Interviewer: How can a nanobody engage a site that mixes exposed nonpolar side chains with polar groups and positive charges, all of which give up water on binding? That is the problem posed by 50S ribosomal protein L30e from Candidatus Thermoplasmatota.

The target sequence is: MEEQELLRELRRAAESGRITIGLRTTRKALKRGELRLIIAASNCPDEELISKEEIEGVKVIRVSRRNTDLGAFIGKPFPVSVVGIVDPGNSKILQVAGVS

The starting nanobody is: QVQLVESGGGLVQAGGSLRLSCAVSGRISSNYLMGWFRQAPGKEREFVAGISLSDGRTYVADSAKGRFTISRDNAKNSVYLQMDSLKPEDTALYYCAAFDPYYSDPDDPEDDIDYWGQGTQVTVSS

This is the structural model for those sequences.
């Protein structure tokens, strides 16, 4: 899986689908069974997100981008440490992440 | 107990300037951002600018880049928003806020922003 392609598809998912930002909304969506994928910044402080490839059946990908860069990449004017994918929209992010 | 108190709002002509202040009483963790949101009539509350309490890095929304500058004074426990080249579309209620960007989604602030001020009105006349 190529990280640059993942991040490009993440931008598409943010624009055309539905994502969660930040740990609180992401964990709520996880509890509801709504998440297809979790993406964490390289400097995400959460022990579980930085050490595991899967949480409650949902794949976790840690990217090499810090929270400032991840936020800017998805078009946000603030840092972002955690993103959840609820609806990939028009993106191929689930294919690129290896999620069925 | 944390309280955020805004000041500096008012009426100003287009092209003018205002400086908003946010005084903090109590202790806020250094991993927080402090900053400003605004809410214009009929619109949702939106992020305007923030400053990291740990490293001083600043973040400014696209609509305010080049016109608004955020800064802080650690000795006075205060954060400032310098607003230059004001436009009528900047008219809004401006809120000081503090949040941990790891936990919070500033685009959905209802349950995710930890501390809010009461707001100060900025009105830009043509």
């Amino acid at each position: 899986m190529e990280e640059q392609e993942l991040l490009r598809e993440l931008r598409r998912a943010a624009e055309s689908g539905r994502i969660t930002i930040g740990l609180r909304t992401t964990r709520k969506a996880l509890k509801r069974g709504e998440l297809r994928l979790i993406i964490a910044a390289s400097n995400c402080p959460d022990e579980e997100l930085i050490s595991k490839e899967e949480i409650e059946g949902v794949k976790v990908i840690r990217v090499s981008r810090r929270n400032t860069d991840l936020g800017a990449f998805i078009g946000k004017p603030f840092p972002v440490s955690v993103v959840g994918i609820v609806d990939p929209g028009n993106s191929k992010i689930l294919q690129v992440a290896g999620v069925s | 107990q944390v309280q955020l108190v805004e000041s500096g709002g008012g009426l100003v002509q287009a092209g003018g300037s205002l400086r908003l202040s946010c005084a903090v009483s109590g202790r806020i963790s250094s991993n927080y951002l402090m900053g400003w949101f605004r809410q214009a009539p009929g619109k949702e509350r939106e992020f305007v600018a923030g400053i990291s309490l740990s490293d001083g890095r600043t973040y400014v929304a696209d609509s305010a880049k080049g016109r608004f500058t955020i800064s802080r004074d650690n000795a006075k426990n205060s954060v400032y928003l310098q607003m230059d080249s004001l436009k009528p579309e900047d008219t809004a209620l401006y809120y000081c806020a503090a949040f941990d960007p790891y936990y919070s989604d500033p685009d959905d602030p209802e349950d995710d922003i930890d501390y809010w001020g009461q707001g100060t009105q900025v009105t830009v006349s043509s």

Designer: Every structure and every effect on binding here is computed rather than measured. Numbering runs sequentially along each chain, without an antibody scheme. Each step makes substitutions in the binder and is compared with the parent, the best design so far.

Interviewer: Suppose Y103D+P106S+D107G were introduced into CDR3. What would happen to binding?

Designer: It would likely weaken greatly, and no reliable complex emerges. In the parent, Y103 lies against target L23 and R24, P106 touches target F78, and D107 forms a salt bridge with target K76. All three change together, so none can be singled out.

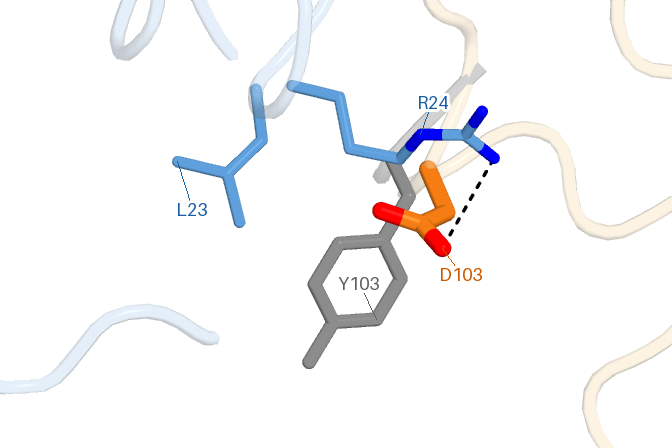
Y103D beside target L23 and R24, with the old side chain gray, the new one orange and target residues blue. These views use one predicted model apiece and draw its polar contacts as dashes; the discussion ignores those that don't recur across predictions.

Interviewer: Would Y102F, also in CDR3, strengthen the grip?

Designer: Yes, in the prediction, and it becomes the parent. Removing the hydroxyl costs a hydrogen bond to target D46. The ring keeps target P45 and S81 and trades other neighbours for N43 and N67, while the backbone holds L23 and gains a bond to S81. That reseating may explain the gain.

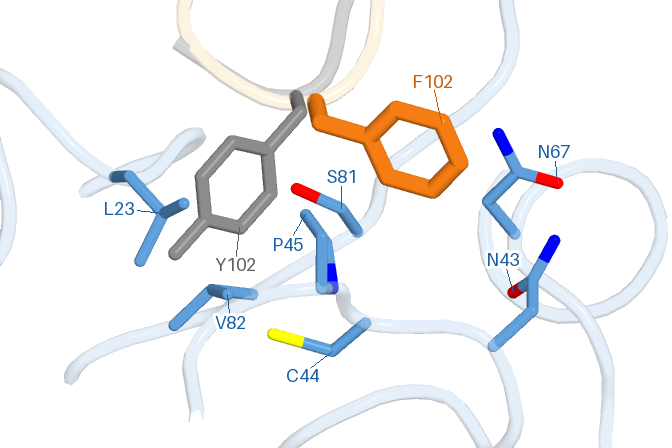
Y102F among target L23, N43, P45, N67 and S81.

Interviewer: What's the binding outcome of P106L?

Designer: A large predicted reduction. Leucine still touches target F78, but binder Y103 loses its backbone bond to target L23, and binder S104 its bond to target R24. Proline's rigidity probably shapes the loop for those neighbours.

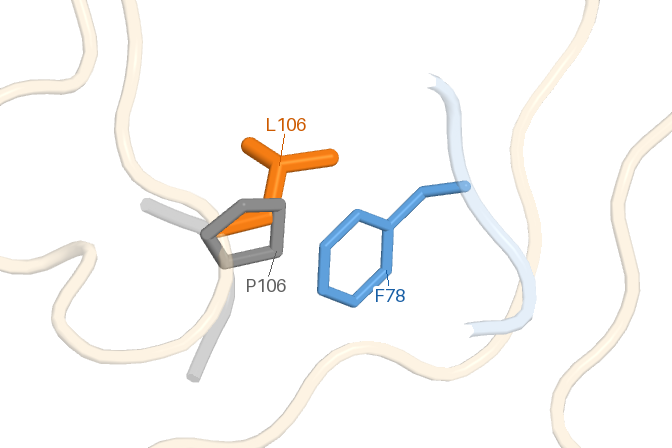
P106L beside target F78.

Interviewer: Evaluate Y59A+Y103R+D105S: better binder, worse or equivalent?

Designer: Much worse by prediction, with no dependable placement. Y59, in CDR2, had covered target T68, F78 and P79, Y103 had rested on target L23, and D105 on target I21. Losing two aromatic rings could be costly, though the effects are inseparable.

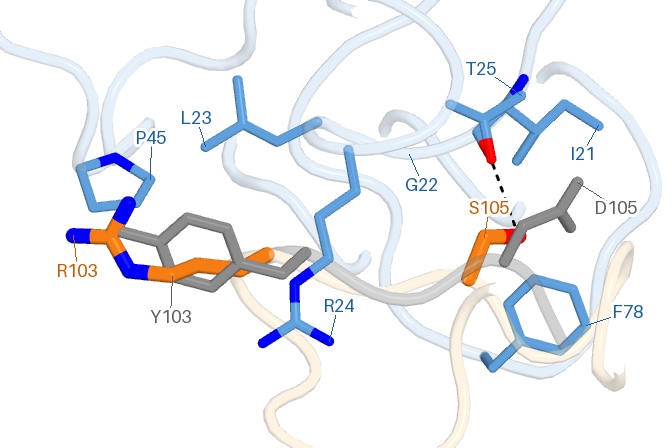
Y103R and D105S near target I21, L23, R24 and F78.

Interviewer: Explain what R57T+Y103K+P106I does to binding.

Designer: It is expected to impair it severely. In CDR2, threonine loses the hydrogen bond R57 made to target T68. K103 keeps the backbone bonds to target L23 and R24, and I106 still meets target F78, so retaining those contacts is evidently not enough.

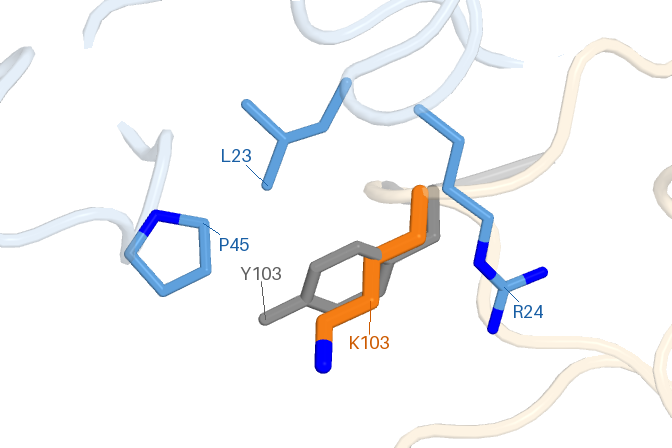
Y103K beside target L23, R24 and P45.

Interviewer: Suppose S104L were introduced. What would happen?

Designer: Binding would probably fall sharply, and the model finds no convincing fit. Serine hydrogen-bonds to target R24. Leucine has no hydroxyl and may be too bulky there.

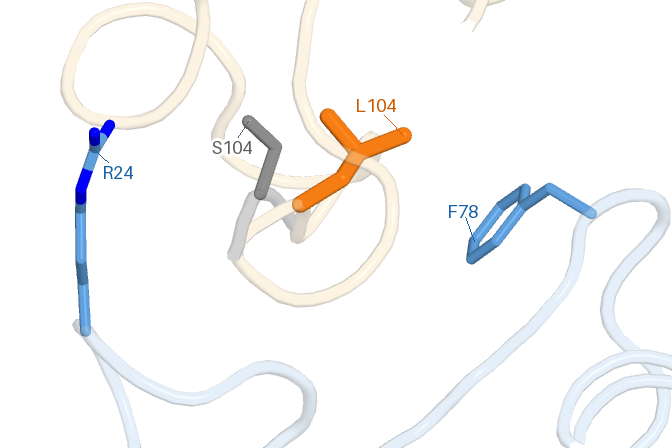
S104L near target R24 and F78.

Interviewer: Would D112Y, further along CDR3, tighten the grip?

Designer: No, the predicted grip weakens. Tyrosine touches target R24 and T25 and makes a backbone hydrogen bond to R24, but the aspartate's salt bridge with that arginine is gone. The new contacts apparently cannot replace the charge pair.

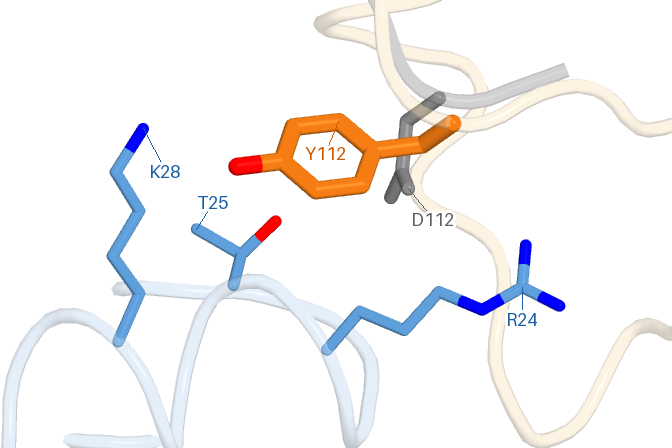
D112Y near target R24, T25 and K28.

Interviewer: What's the outcome of D105L?

Designer: A steep reduction in computed binding, leaving no trustworthy complex. Aspartate sits against target I21, which might seem to invite a nonpolar partner, so the contact does not explain this. Perhaps aspartate supports the loop's shape.

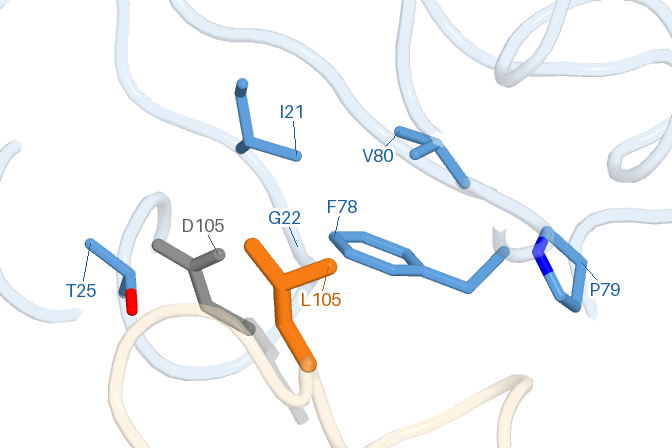
D105L near target I21, T25 and F78.

Interviewer: Evaluate D100N+P101E+F102Y, all in CDR3.

Designer: A far better binder in the model, and the new parent. Position 101 exchanges proline's contact with target P79 for a hydrogen bond to target N67. The restored Y102 keeps the backbone bonds to target L23 and S81, and binder Y59 regains a bond to target T68. Position 100 has no lasting target contact before or after. The credit belongs to the set.

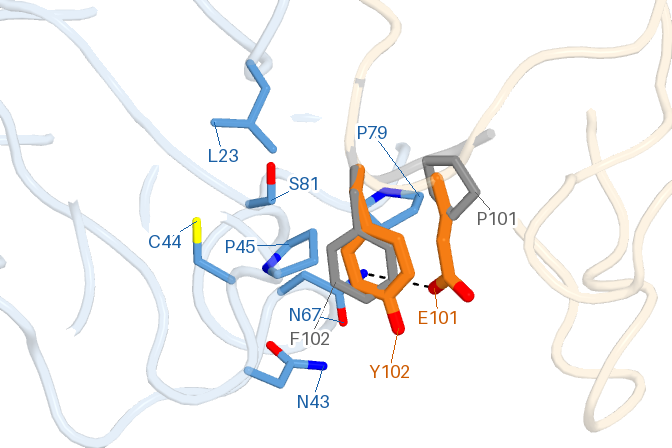
F102Y and P101E near target L23, P45, N67, P79 and S81.

Interviewer: Explain what E101Q does.

Designer: It leaves predicted binding about unchanged, and the parent keeps E101. Glutamine also hydrogen-bonds to target N67, suggesting that the negative charge is dispensable.

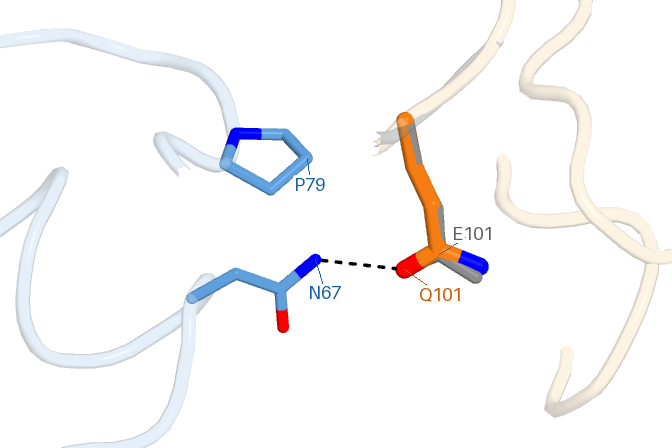
E101Q near target N67 and P79.

Interviewer: Suppose D105I were introduced. What then?

Designer: Binding would likely drop steeply, with no settled arrangement on the target. Like leucine, isoleucine is a poor replacement beside target I21. Either may lack polar interactions the loop needs, though the contacts cannot show that.

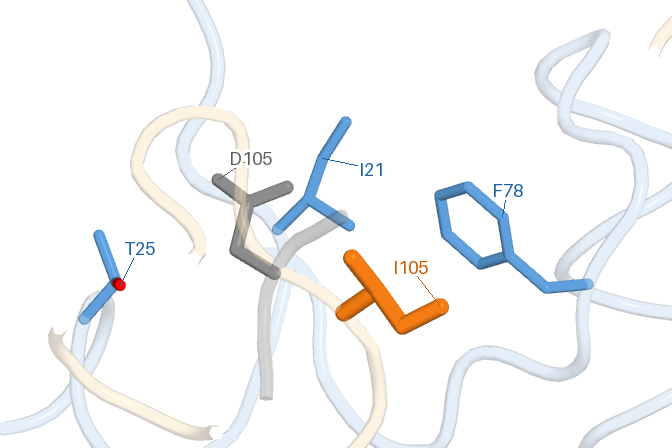
D105I near target I21, T25 and F78.

Interviewer: Would Y102A+Y103F+D112Y strengthen the hold?

Designer: No, the modelled hold is far weaker and the placement uncertain. The set removes the ring against target P45 and S81, the hydroxyl at 103, and the salt bridge to target R24. D112Y was already unfavorable alone, while Y103F cannot be judged separately.

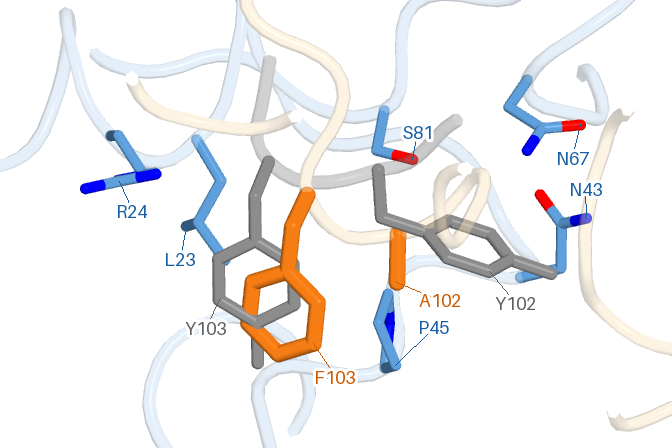
Y102A and Y103F near target L23, R24, P45 and S81.

Interviewer: What's the binding outcome of N31D, in CDR1?

Designer: A predicted improvement, which is carried forward. Neither residue makes a persistent target contact, so the interface offers no direct explanation. Longer-range attraction to the site's positive charges is one possibility.

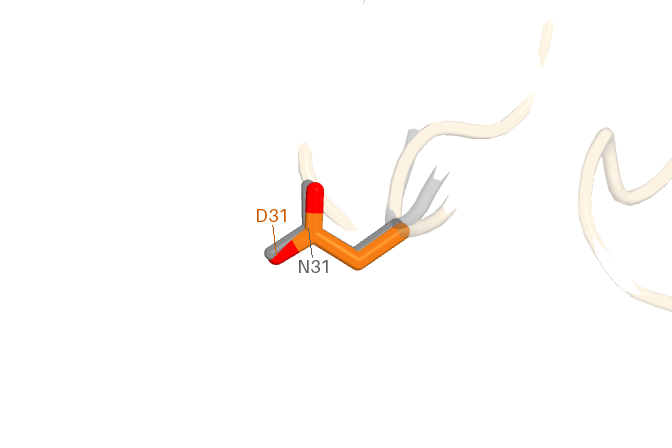
N31D, with no target residue close enough to be drawn.

Interviewer: Evaluate E101Y+Y103N+D107G.

Designer: A much worse binder as computed, without a credible complex. The parent's side chains provided a hydrogen bond to target N67, packing on L23, R24 and P45, and a salt bridge to K76. Any of these could matter.

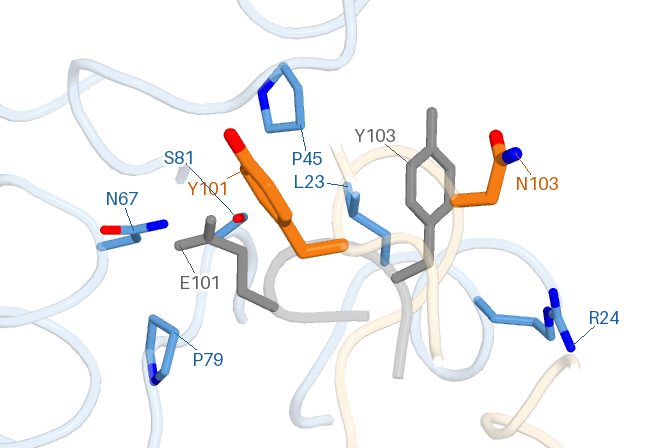
Y103N and E101Y near target L23, R24, P45 and N67.

Interviewer: Explain what Y59F does.

Designer: Predicted binding hardly moves, so Y59 stays. Phenylalanine covers the same target T68, P77, F78 and P79. The hydroxyl's bond to T68 disappears, and binder R57 forms one instead. The ring seems to matter more than its hydroxyl.

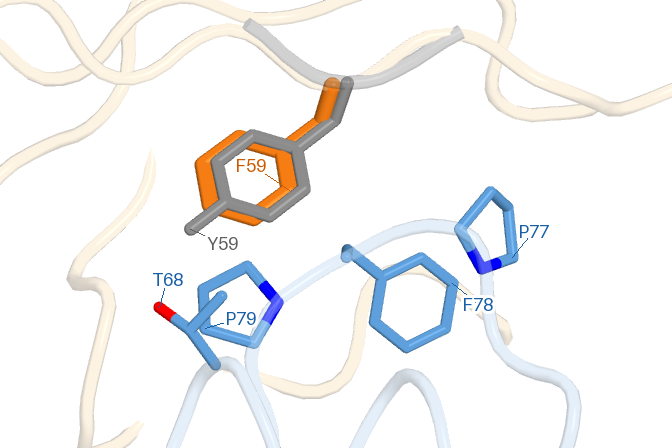
Y59F against target T68, P77, F78 and P79.

Interviewer: Suppose Y103W were introduced. What would happen?

Designer: Binding would probably weaken. Tryptophan still touches target L23 and R24, but loses the P45 contact and the backbone bond to L23, while binder Y102 slips off target N67. The larger ring may nudge the loop out of place.

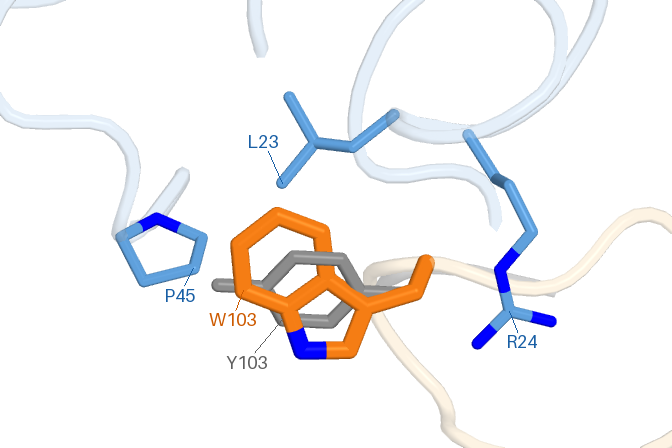
Y103W beside target L23, R24 and P45.

Interviewer: Would Y102D strengthen the grip?

Designer: No, it is predicted to weaken it drastically, and no reliable fit is found. Tyrosine lies against target P45, N67 and S81. Aspartate offers much less surface and could put an unpaired charge in a sheltered spot.

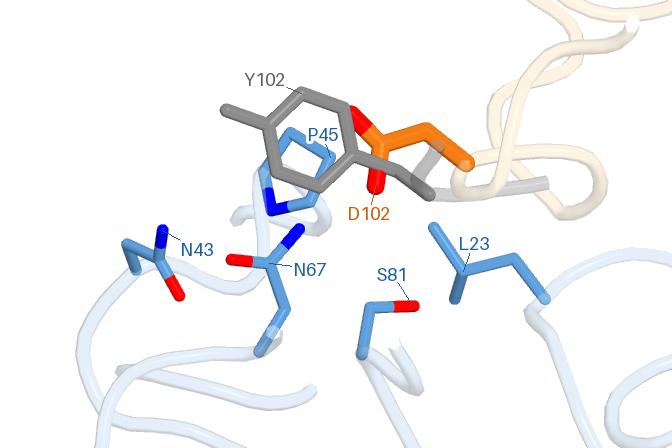
Y102D, laid onto the earlier design's pose, near target L23, P45, N67 and S81.

Interviewer: What's the outcome of D112W?

Designer: A large expected reduction, with the binder's position unresolved. Aspartate pairs with target R24 and hydrogen-bonds to T25. Like tyrosine, tryptophan lacks the charge, and its greater bulk may add to the loss.

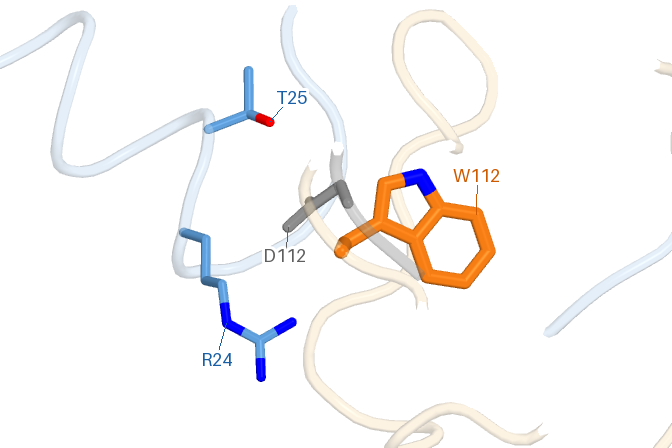
D112W, laid onto the earlier design's pose, near target R24 and T25.

Interviewer: Which design comes out best overall?

Designer: The one carrying N31D+D100N+P101E, with position 102 back at tyrosine. It is predicted to bind far better than the start, through a confidently modelled interface.

Its sequence is: QVQLVESGGGLVQAGGSLRLSCAVSGRISSDYLMGWFRQAPGKEREFVAGISLSDGRTYVADSAKGRFTISRDNAKNSVYLQMDSLKPEDTALYYCAAFNEYYSDPDDPEDDIDYWGQGTQVTVSS

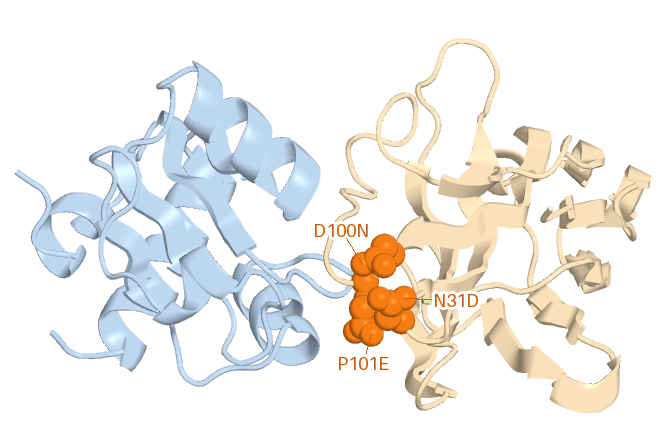
The final complex, with the target pale blue, the binder pale orange and side chains that differ from the start as orange spheres.

Interviewer: So what does this target want from a binder?

Designer: The predictions favor a CDR3 whose backbone pairs with target L23 and R24, with tyrosine or phenylalanine at 102 and tyrosine at 103. Around target R24 they favor small polar and acidic partners: binder S104 and D112, accompanied by the untested D114. Binder D107 pairs with target K76, though it is never changed alone.

The target's P77, F78 and P79 stretch is covered by an aromatic ring at binder 59, together with P106 and the unvaried L33 and F47. Glutamate or glutamine at binder 101 suits target N67, and aspartate at 31 is favored without a visible contact.

The changes to avoid, by these predictions, are leucine at 104 or 106, branched nonpolar side chains at 105, aspartate at 102, tryptophan at 103, and large aromatics in place of the charge at 112.